Amino acid replacements in a minibinder against deoxyribonuclease-1-like 1

The target was deoxyribonuclease-1-like 1.

Target sequence: MPSKAEAEIDALYDVFLNVQERWATEDMIFLGDFNADCGYVAKKRWKDIRLRQKPGFHWLIGDKADTTVREKTHCAYDRIVIHGERCLDAVVPGSAQPFDFPKEFGLSEEEALEISDHYPVEVELVSSCKKLQPASLAGLVLLTIVVISDSRYGI

Starting binder sequence: GKTALDVALDRAEELMERLARGEISAREALEKGAQLQLLSRLFLRNQKSEEPSPEVEEALDEEPNVFVDDEGRIYANMPRKLRKLMRERERRRR

Modelled complex:
């Protein structure tokens, strides 16, 4: 029986197909809190999730990443998934990672948890994708679809 | 009828048109375009409606959960307090 997280992640493939048809592009970036680990998506369930199994999807935040602030937890909930060679080529290699904001701002775990129990995930795009001015960007379709779940015990 | 995805894509197209006309920056377009939440839940229901559901309307009205910094780095699942800290740091560094 799929969880809400499994169903929502799998539905992003249907989103992909619809955007691909409507905008005539396969260049897409999906990012945000997918709840994509631990108690929400068991390892054995990935084989049934089309966003993971279909070709051309690049999961830049890996399964072993930790996007949680609490030291005693280790889960890859937040992800960045890219489809399309133009989008993939726009990524600065190695730039996709959890943003360790407690370290960046010198915060204790207690202080950090007052802000969030997740690290945001970050990625850097090269100038050839973003700085060719507005008209050029309009011709290069980068759809950012953010899947955001409610962190208070339910999606 | 319009699905929740159709509404989100209409909004994204409007943003891209404004970007092409120079009315908004690339940063603004990315941040505003990323306000599209919960759409996969509604898409799976196969609901076709003449009007967006309350959940879609609420998602479209929420503040962006994506931040783009001065160097073009994109951050997802970025809470309001952290976005403020980042903007303050950017101001001090300029």
């Amino acid at each position: 029986m799929p969880s809400k997280a499994e169903a929502e992640i799998d539905a992003l493939y249907d989103v992909f197909l619809n955007v691909q048809e409507r905008w005539a592009t396969e260049d897409m970036i999906f990012l945000g809190d997918f709840n994509a680990d631990c108690g929400y998506v068991a390892k054995k369930r990935w084989k049934d999730i089309r966003l993971r199994q279909k070709p051309g999807f690049h999961w830049l935040i890996g399964d072993k990443a930790d996007t949680t602030v609490r030291e005693k937890t280790h889960c890859a909930y937040d992800r960045i998934v890219i489809h399309g060679e133009r989008c993939l080529d726009a990524v600065v290699p190695g730039s996709a990672q959890p943003f360790d904001f407690p370290k960046e701002f010198g915060l204790s775990e207690e202080e950090a948890l007052e802000i969030s129990d997740h690290y945001p995930v970050e990625v850097e795009l090269v100038s050839s994708c973003k700085k060719l001015q507005p008209a050029s960007l309009a011709g290069l379709v980068l759809l950012t679809i953010v899947v955001i779940s409610d962190s208070r015990y339910g999606i | 009828g319009k699905t929740a995805l159709d509404v989100a894509l209409d909004r994204a197209e409007e943003l891209m048109e404004r970007l092409a006309r120079g009315e908004i920056s690339a940063r603004e377009a990315l941040e505003k375009g990323a306000q599209l939440q919960l759409l996969s839940r509604l898409f799976l229901r196969n609901q076709k409606s003449e009007e967006p559901s309350p959940e879609v309307e609420e998602a479209l009205d929420e503040e962006p959960n994506v931040f783009v910094d001065d160097e073009g780095r994109i951050y997802a699942n970025m809470p309001r307090k952290l976005r403020k800290l980042m903007r303050e740091r950017e101001r001090r560094r300029r």

All structures and all effects on binding were computational predictions, not measurements.

In round 1, grafting L44Y/Y75D onto the starting design, which served as the reference, left its predicted grip on the target about the same. In binder helix 2, Leu44 had rested against target Ala7 and Ala11, whereas tyrosine met Ala7 and Glu8. In binder strand 2, Asp75 gave up the contact of Tyr75 with target Phe99 and put a negative charge beside target Glu122. The backbone of binder Gly72 gained a hydrogen bond to that of target Leu125, which may have compensated. Neither replacement was kept.

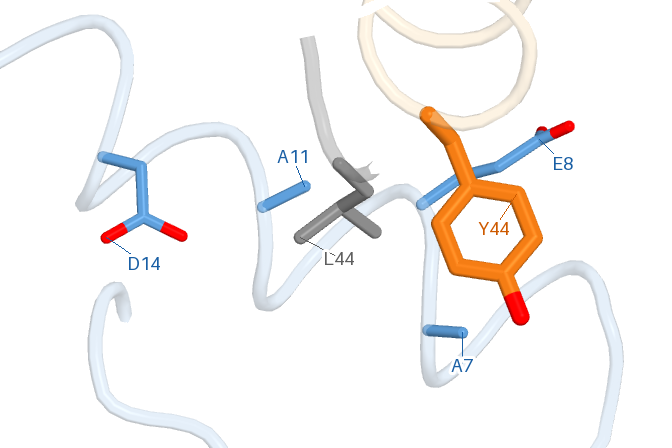
L44Y, with the old side chain in gray, the new one in orange, and target Ala7, Glu8, Ala11 and Asp14 in blue. Only one of the repeated predictions is pictured each time, with dashes for its possible hydrogen bonds; the description keeps to bonds found in a majority of the models.

In round 2, the model indicated that Q37L/N77S left the interface about as strong as before. Gln37 in binder helix 2 had only grazed target Val146, while leucine lay against target Thr144 and Ile145. In a binder loop, Ser77 preserved the hydrogen bond of Asn77 to target Asp78 and added one to the backbone of target Asp33. The binder also shifted position, and its Arg73 lost a salt bridge to target Glu122, so gains and losses may have cancelled. The reference was unchanged.

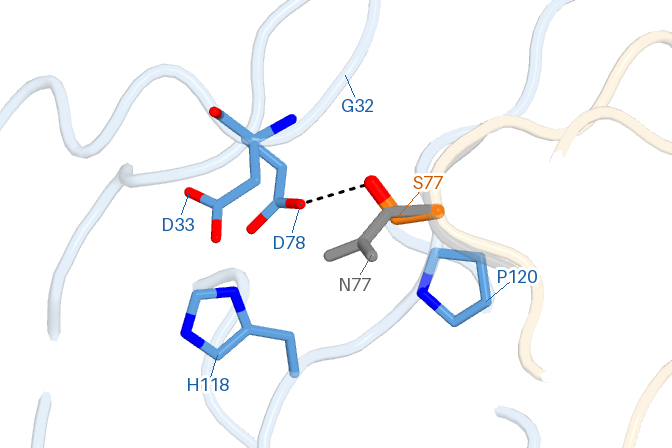
N77S with target Gly32, Asp33, Asp78, His118 and Pro120.

For predicted binding, G33Y/L36I in round 3 was inconsequential. In binder helix 2, Gly33 had lacked a stable partner, and tyrosine reached target Trp23, Thr144 and Ile145. Binder Ile36 lost the faint contact of Leu36 with target Val146. Binder Arg45 also came near the like charge of target Lys4, possibly offsetting the added packing. The pair was set aside.

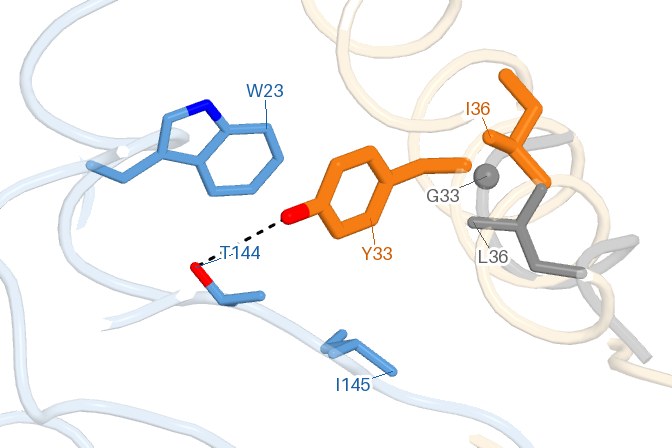
G33Y/L36I with target Trp23, Thr144 and Ile145.

Judged against the reference, R89K in round 4 conferred no appreciable change in modelled binding. Arg89 in binder helix 4 had leaned on target Glu104 and Phe105 and formed a salt bridge with the glutamate. Lysine retained only the salt bridge, suggesting that the extra packing of arginine was dispensable. Arg89 stayed in the reference.

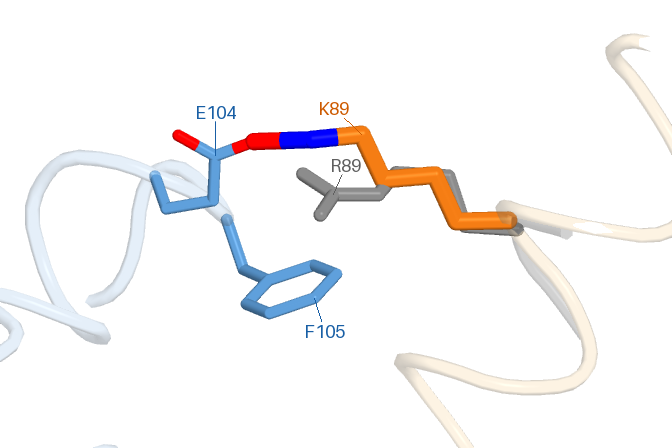
R89K with target Glu104 and Phe105.

In round 5, S40I appeared favorable to predicted binding. Ser40 in binder helix 2 had sat against target Ala11 and Leu12, whereas isoleucine lightly touched target Val15, Leu142 and Leu143. Binder Leu44 picked up target Leu12, although binder Arg41 lost its salt bridge to target Glu8. A hydrophobic side chain plausibly suited these nonpolar surroundings better than a hydroxyl, but its own contacts were weak, so the benefit may have come partly from the rearrangement around it. The S40I design became the reference.

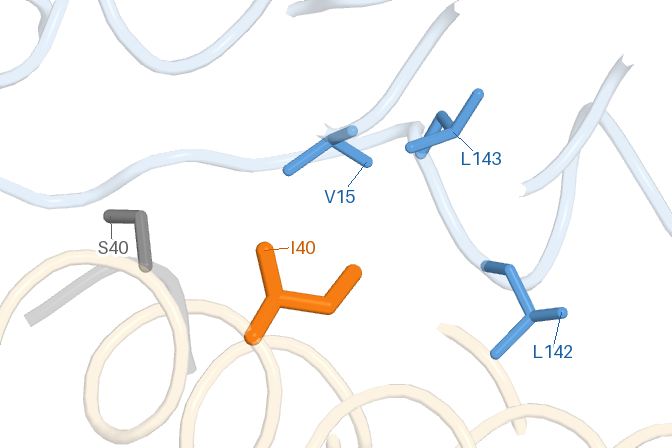
S40I, with the old binder overlaid on the new pose, beside target Val15, Leu142 and Leu143.

Adding A26R/L38P to that reference in round 6 improved its predicted grip on the target. Both positions lay in binder helix 2. Ala26 had made no lasting contact, and the longer arginine brushed target Val126, Ser127 and Leu132. Neither leucine nor proline at position 38 engaged the target. Elsewhere, binder Gln47 gained a hydrogen bond to target Asp14. Proline tends to bend helices and may have adjusted this one, but neither replacement could be credited separately. Both were carried forward.

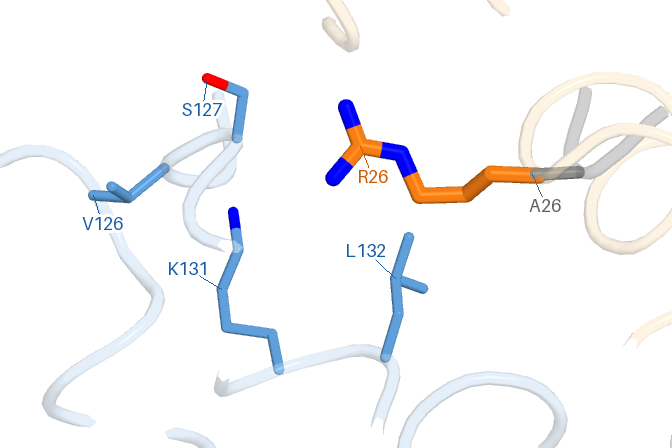
A26R with target Val126, Ser127, Lys131 and Leu132.

According to the model, E62R/L85M in round 7 neither strengthened nor weakened the interface. Binder loop position 62 had no consistent target contact with either charge. In binder helix 4, Leu85 had touched target Phe105, and the flexible methionine reached target Ile115 as well, preserving the hydrophobic character of the site. The pair was not adopted.

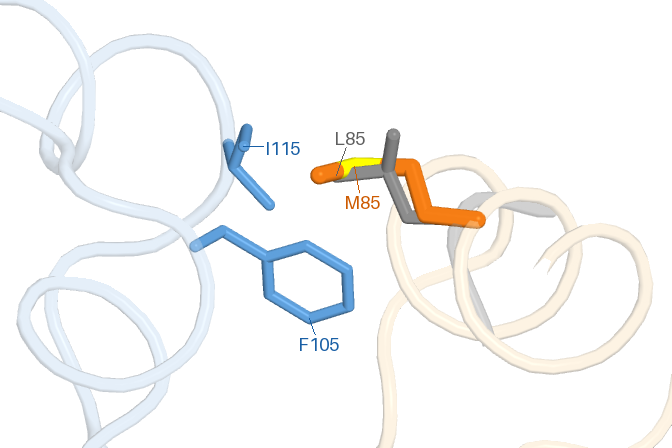
L85M with target Phe105 and Ile115.

For computed binding, L30R/G33Q in round 8 was very harmful. In binder helix 2, Leu30 and Gly33 had made marginal contact with target Leu140 and Thr144, respectively, and both new side chains settled against target Leu143. Placing a charge and an amide on this hydrophobic stretch may have cost them hydration without supplying polar partners, although their effects were not separated. Both were discarded.

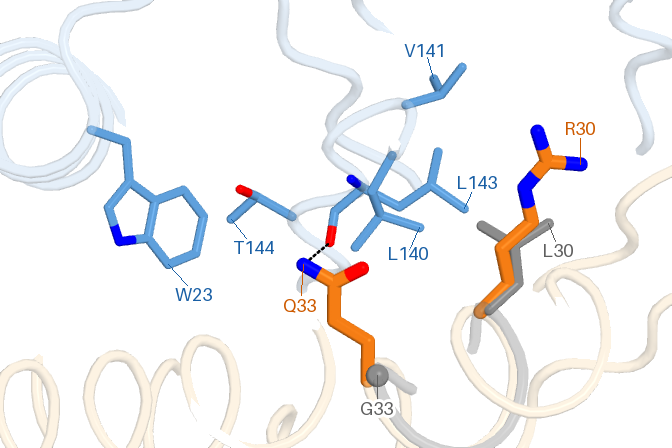
L30R/G33Q with target Trp23, Leu140, Val141, Leu143 and Thr144.

Relative to the reference, E13I/N65V in round 9 conferred greatly diminished predicted binding. Glu13 in binder helix 1 had formed a salt bridge with target Arg22 and had both packed against and hydrogen-bonded to target Trp23. Isoleucine kept only the packing. In a binder loop, Val65 lost the contact of Asn65 with target Ile148, and the bond from binder Gln47 to target Asp14 also disappeared. Removal of the carboxylate was a plausible cause, though N65V could have contributed. The reference was retained.

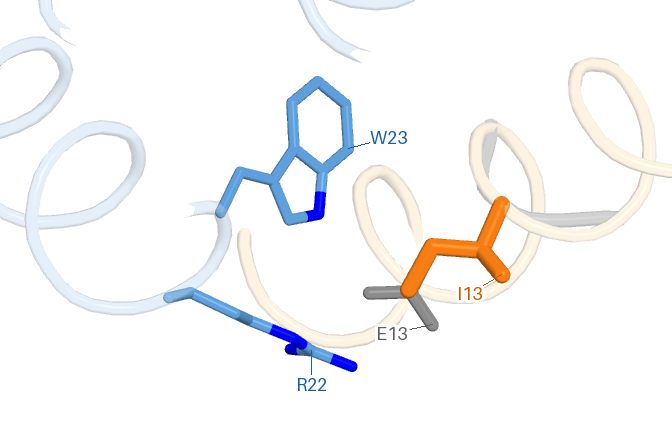
E13I with target Arg22 and Trp23.

In round 10, G33L seemed inconsequential for modelled binding. Binder Gly33 had skimmed target Thr144, while leucine rested on target Val141. With both leucine and tyrosine tolerated here, bulk alone was unlikely to explain round 8, which pointed instead to Arg30, the polarity of Gln33, or their combination in the binder. Glycine was kept.

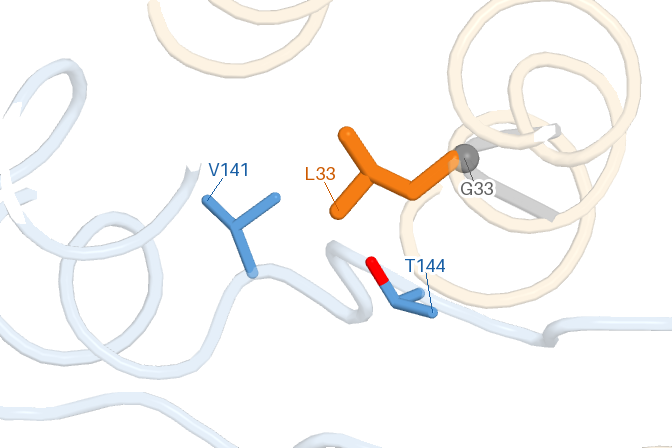
G33L with target Val141 and Thr144.

Grafting Q37E onto the reference in round 11 left its expected grip essentially unchanged. At binder position 37, glutamate lay against target Val146 as glutamine had. The two side chains are similar in shape, and the added charge apparently mattered little. The replacement was not kept.

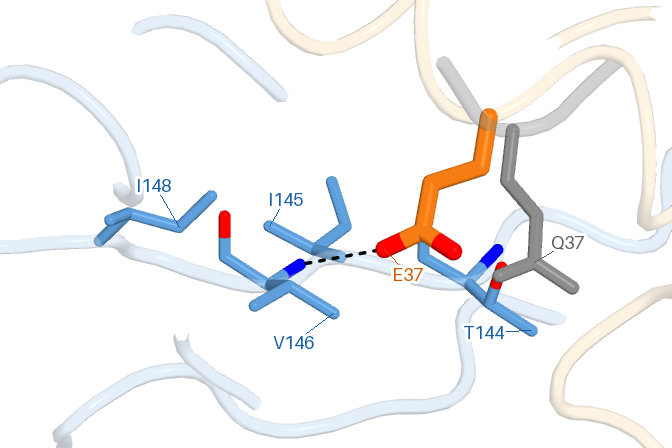
Q37E with target Thr144, Ile145, Val146 and Ile148.

In round 12, the model found that L85M alone left the strength of the interface intact. Binder Met85 again added target Ile115 to the contact that leucine had made with target Phe105. As in round 7, either hydrophobic side chain appeared adequate, and Leu85 remained.

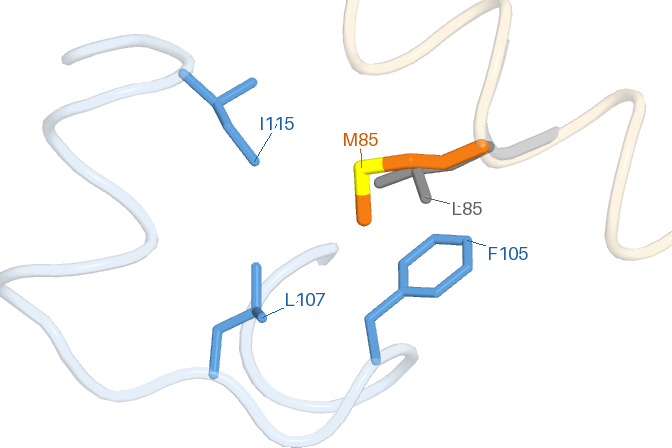
L85M with target Phe105, Leu107 and Ile115.

For predicted binding, L5F/I74M in round 13 was harmful. Leu5 in binder helix 1 had contacted target Val15 and Asn18, and phenylalanine added Val19. In binder strand 2, Met74 maintained both the backbone hydrogen bond of Ile74 to target Val123 and its packing against target Leu125. These local contacts did not explain the decline. An indirect effect was possible, since binder Leu44 lost target Glu8 and binder Gln47 lost target Asp14. The pair was rejected.

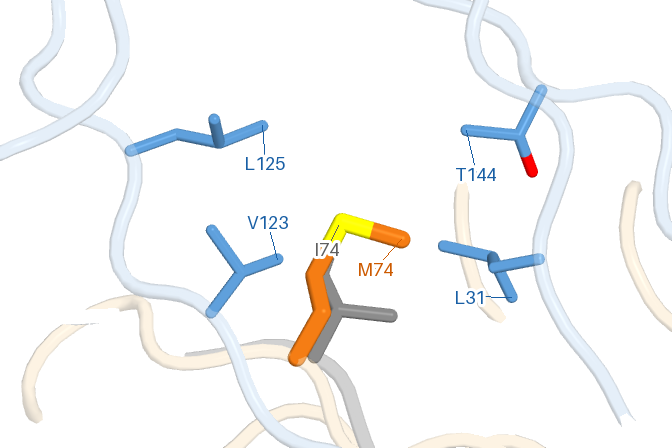
I74M with target Leu31, Val123, Leu125 and Thr144.

Compared with the reference, R73G in round 14 conferred little change in computed binding. Arg73 in binder strand 2 had packed against target Glu124 and formed a salt bridge with it, whereas glycine scarcely reached target Val123 and Glu124. The salt bridge may have contributed little, or a new hydrogen bond from binder Tyr75 to target Glu122 may have made up for it. Arg73 was retained.

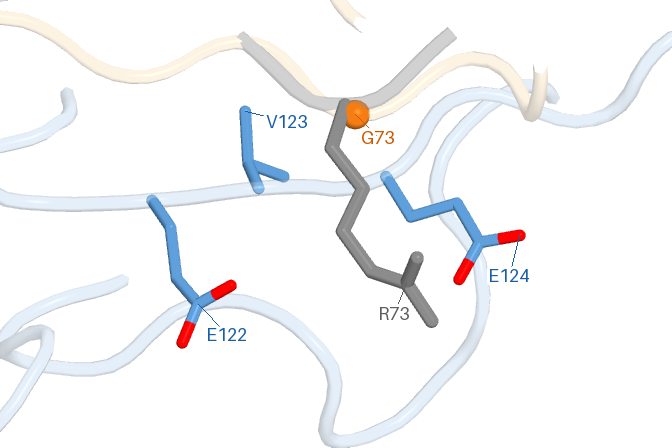
R73G with target Glu122, Val123 and Glu124.

In round 15, L5T/Q37L appeared strongly unfavorable to predicted binding. Binder Thr5 still touched target Asn18 but lost the hydrophobic contact of Leu5 with target Val15. Binder Leu37 kept the contact of glutamine with target Val146 and added Val147. Binder Gln47 and Met78 also parted from target Asp14 and Phe99, respectively. Because Q37L had been tolerated in round 2, albeit in another background, the smaller, more polar threonine was the likelier cause. Neither replacement was carried forward.

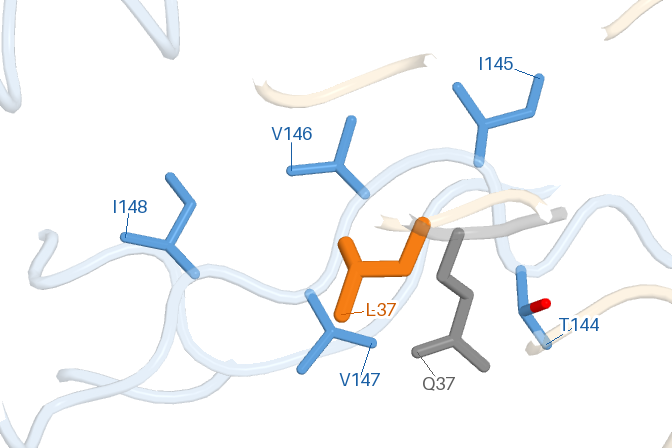
Q37L with target Thr144, Ile145, Val146, Val147 and Ile148.

Introducing Q37W in round 16 left the predicted grip of the reference about the same. Unlike binder Gln37, which had rested on target Val146, tryptophan found no stable partner. The binder shifted, and its Phe43 gained contact with target Asp14. Position 37 thus seemed permissive, and the reference stood.

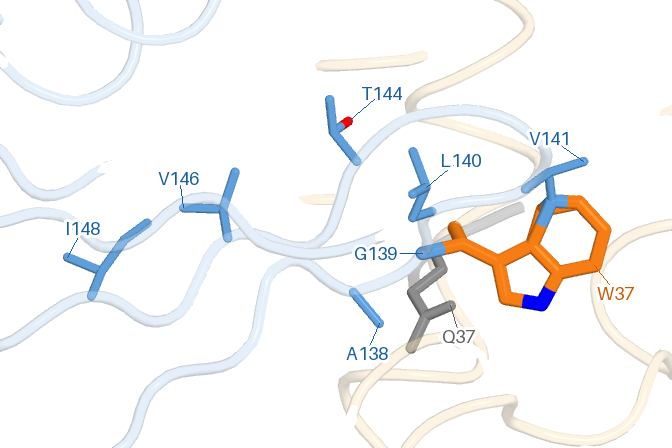
Q37W with target residues including Leu140, Val141, Thr144, Val146 and Ile148.

The best design was the reference established in round 6, carrying A26R/L38P/S40I. Its predicted binding was far better than that of the starting design, and its interface was modelled with confidence.

Final binder sequence: GKTALDVALDRAEELMERLARGEISRREALEKGAQLQPLIRLFLRNQKSEEPSPEVEEALDEEPNVFVDDEGRIYANMPRKLRKLMRERERRRR

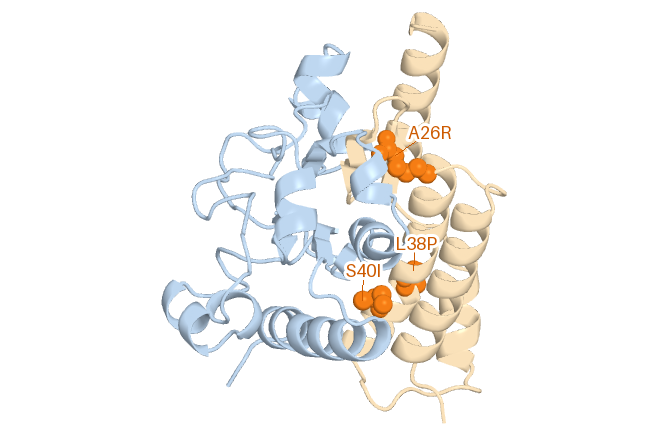
The final complex, with the target in pale blue, the binder in pale orange, and the A26R/L38P/S40I side chains as orange spheres.

Overall, the predictions favored isoleucine over serine at binder position 40, near target Val15, Leu142 and Leu143, along with binder Arg26 and Pro38 as a pair. In binder helix 1, they favored retaining Leu5 against target Val15 and acidic Glu13 against target Arg22 and Trp23, although both preferences were inferred from paired replacements. Binder Asp6 and Asp10 also formed salt bridges with target Arg22, and nonpolar binder Leu9 and Ala12 covered target Trp23. Further along the binder, Ile74 and Ala76 paired through their backbones with target Val123 and Val121, while hydrophobic Met78, Leu82, Leu85 and Met86 covered the target patch of Phe99, Phe101, Phe105 and Pro120. Many of these positions were never varied, so their importance rested on modelled contacts alone.

Binder positions 37 and 73 tolerated very different side chains, and positions 85 and 89 accepted conservative replacements, all without predicted gain. The predictions argued against combinations that put charged or polar residues at binder positions 30 and 33, replaced Glu13 and Asn65 with nonpolar residues, or exchanged Leu5 for a smaller polar or larger aromatic side chain.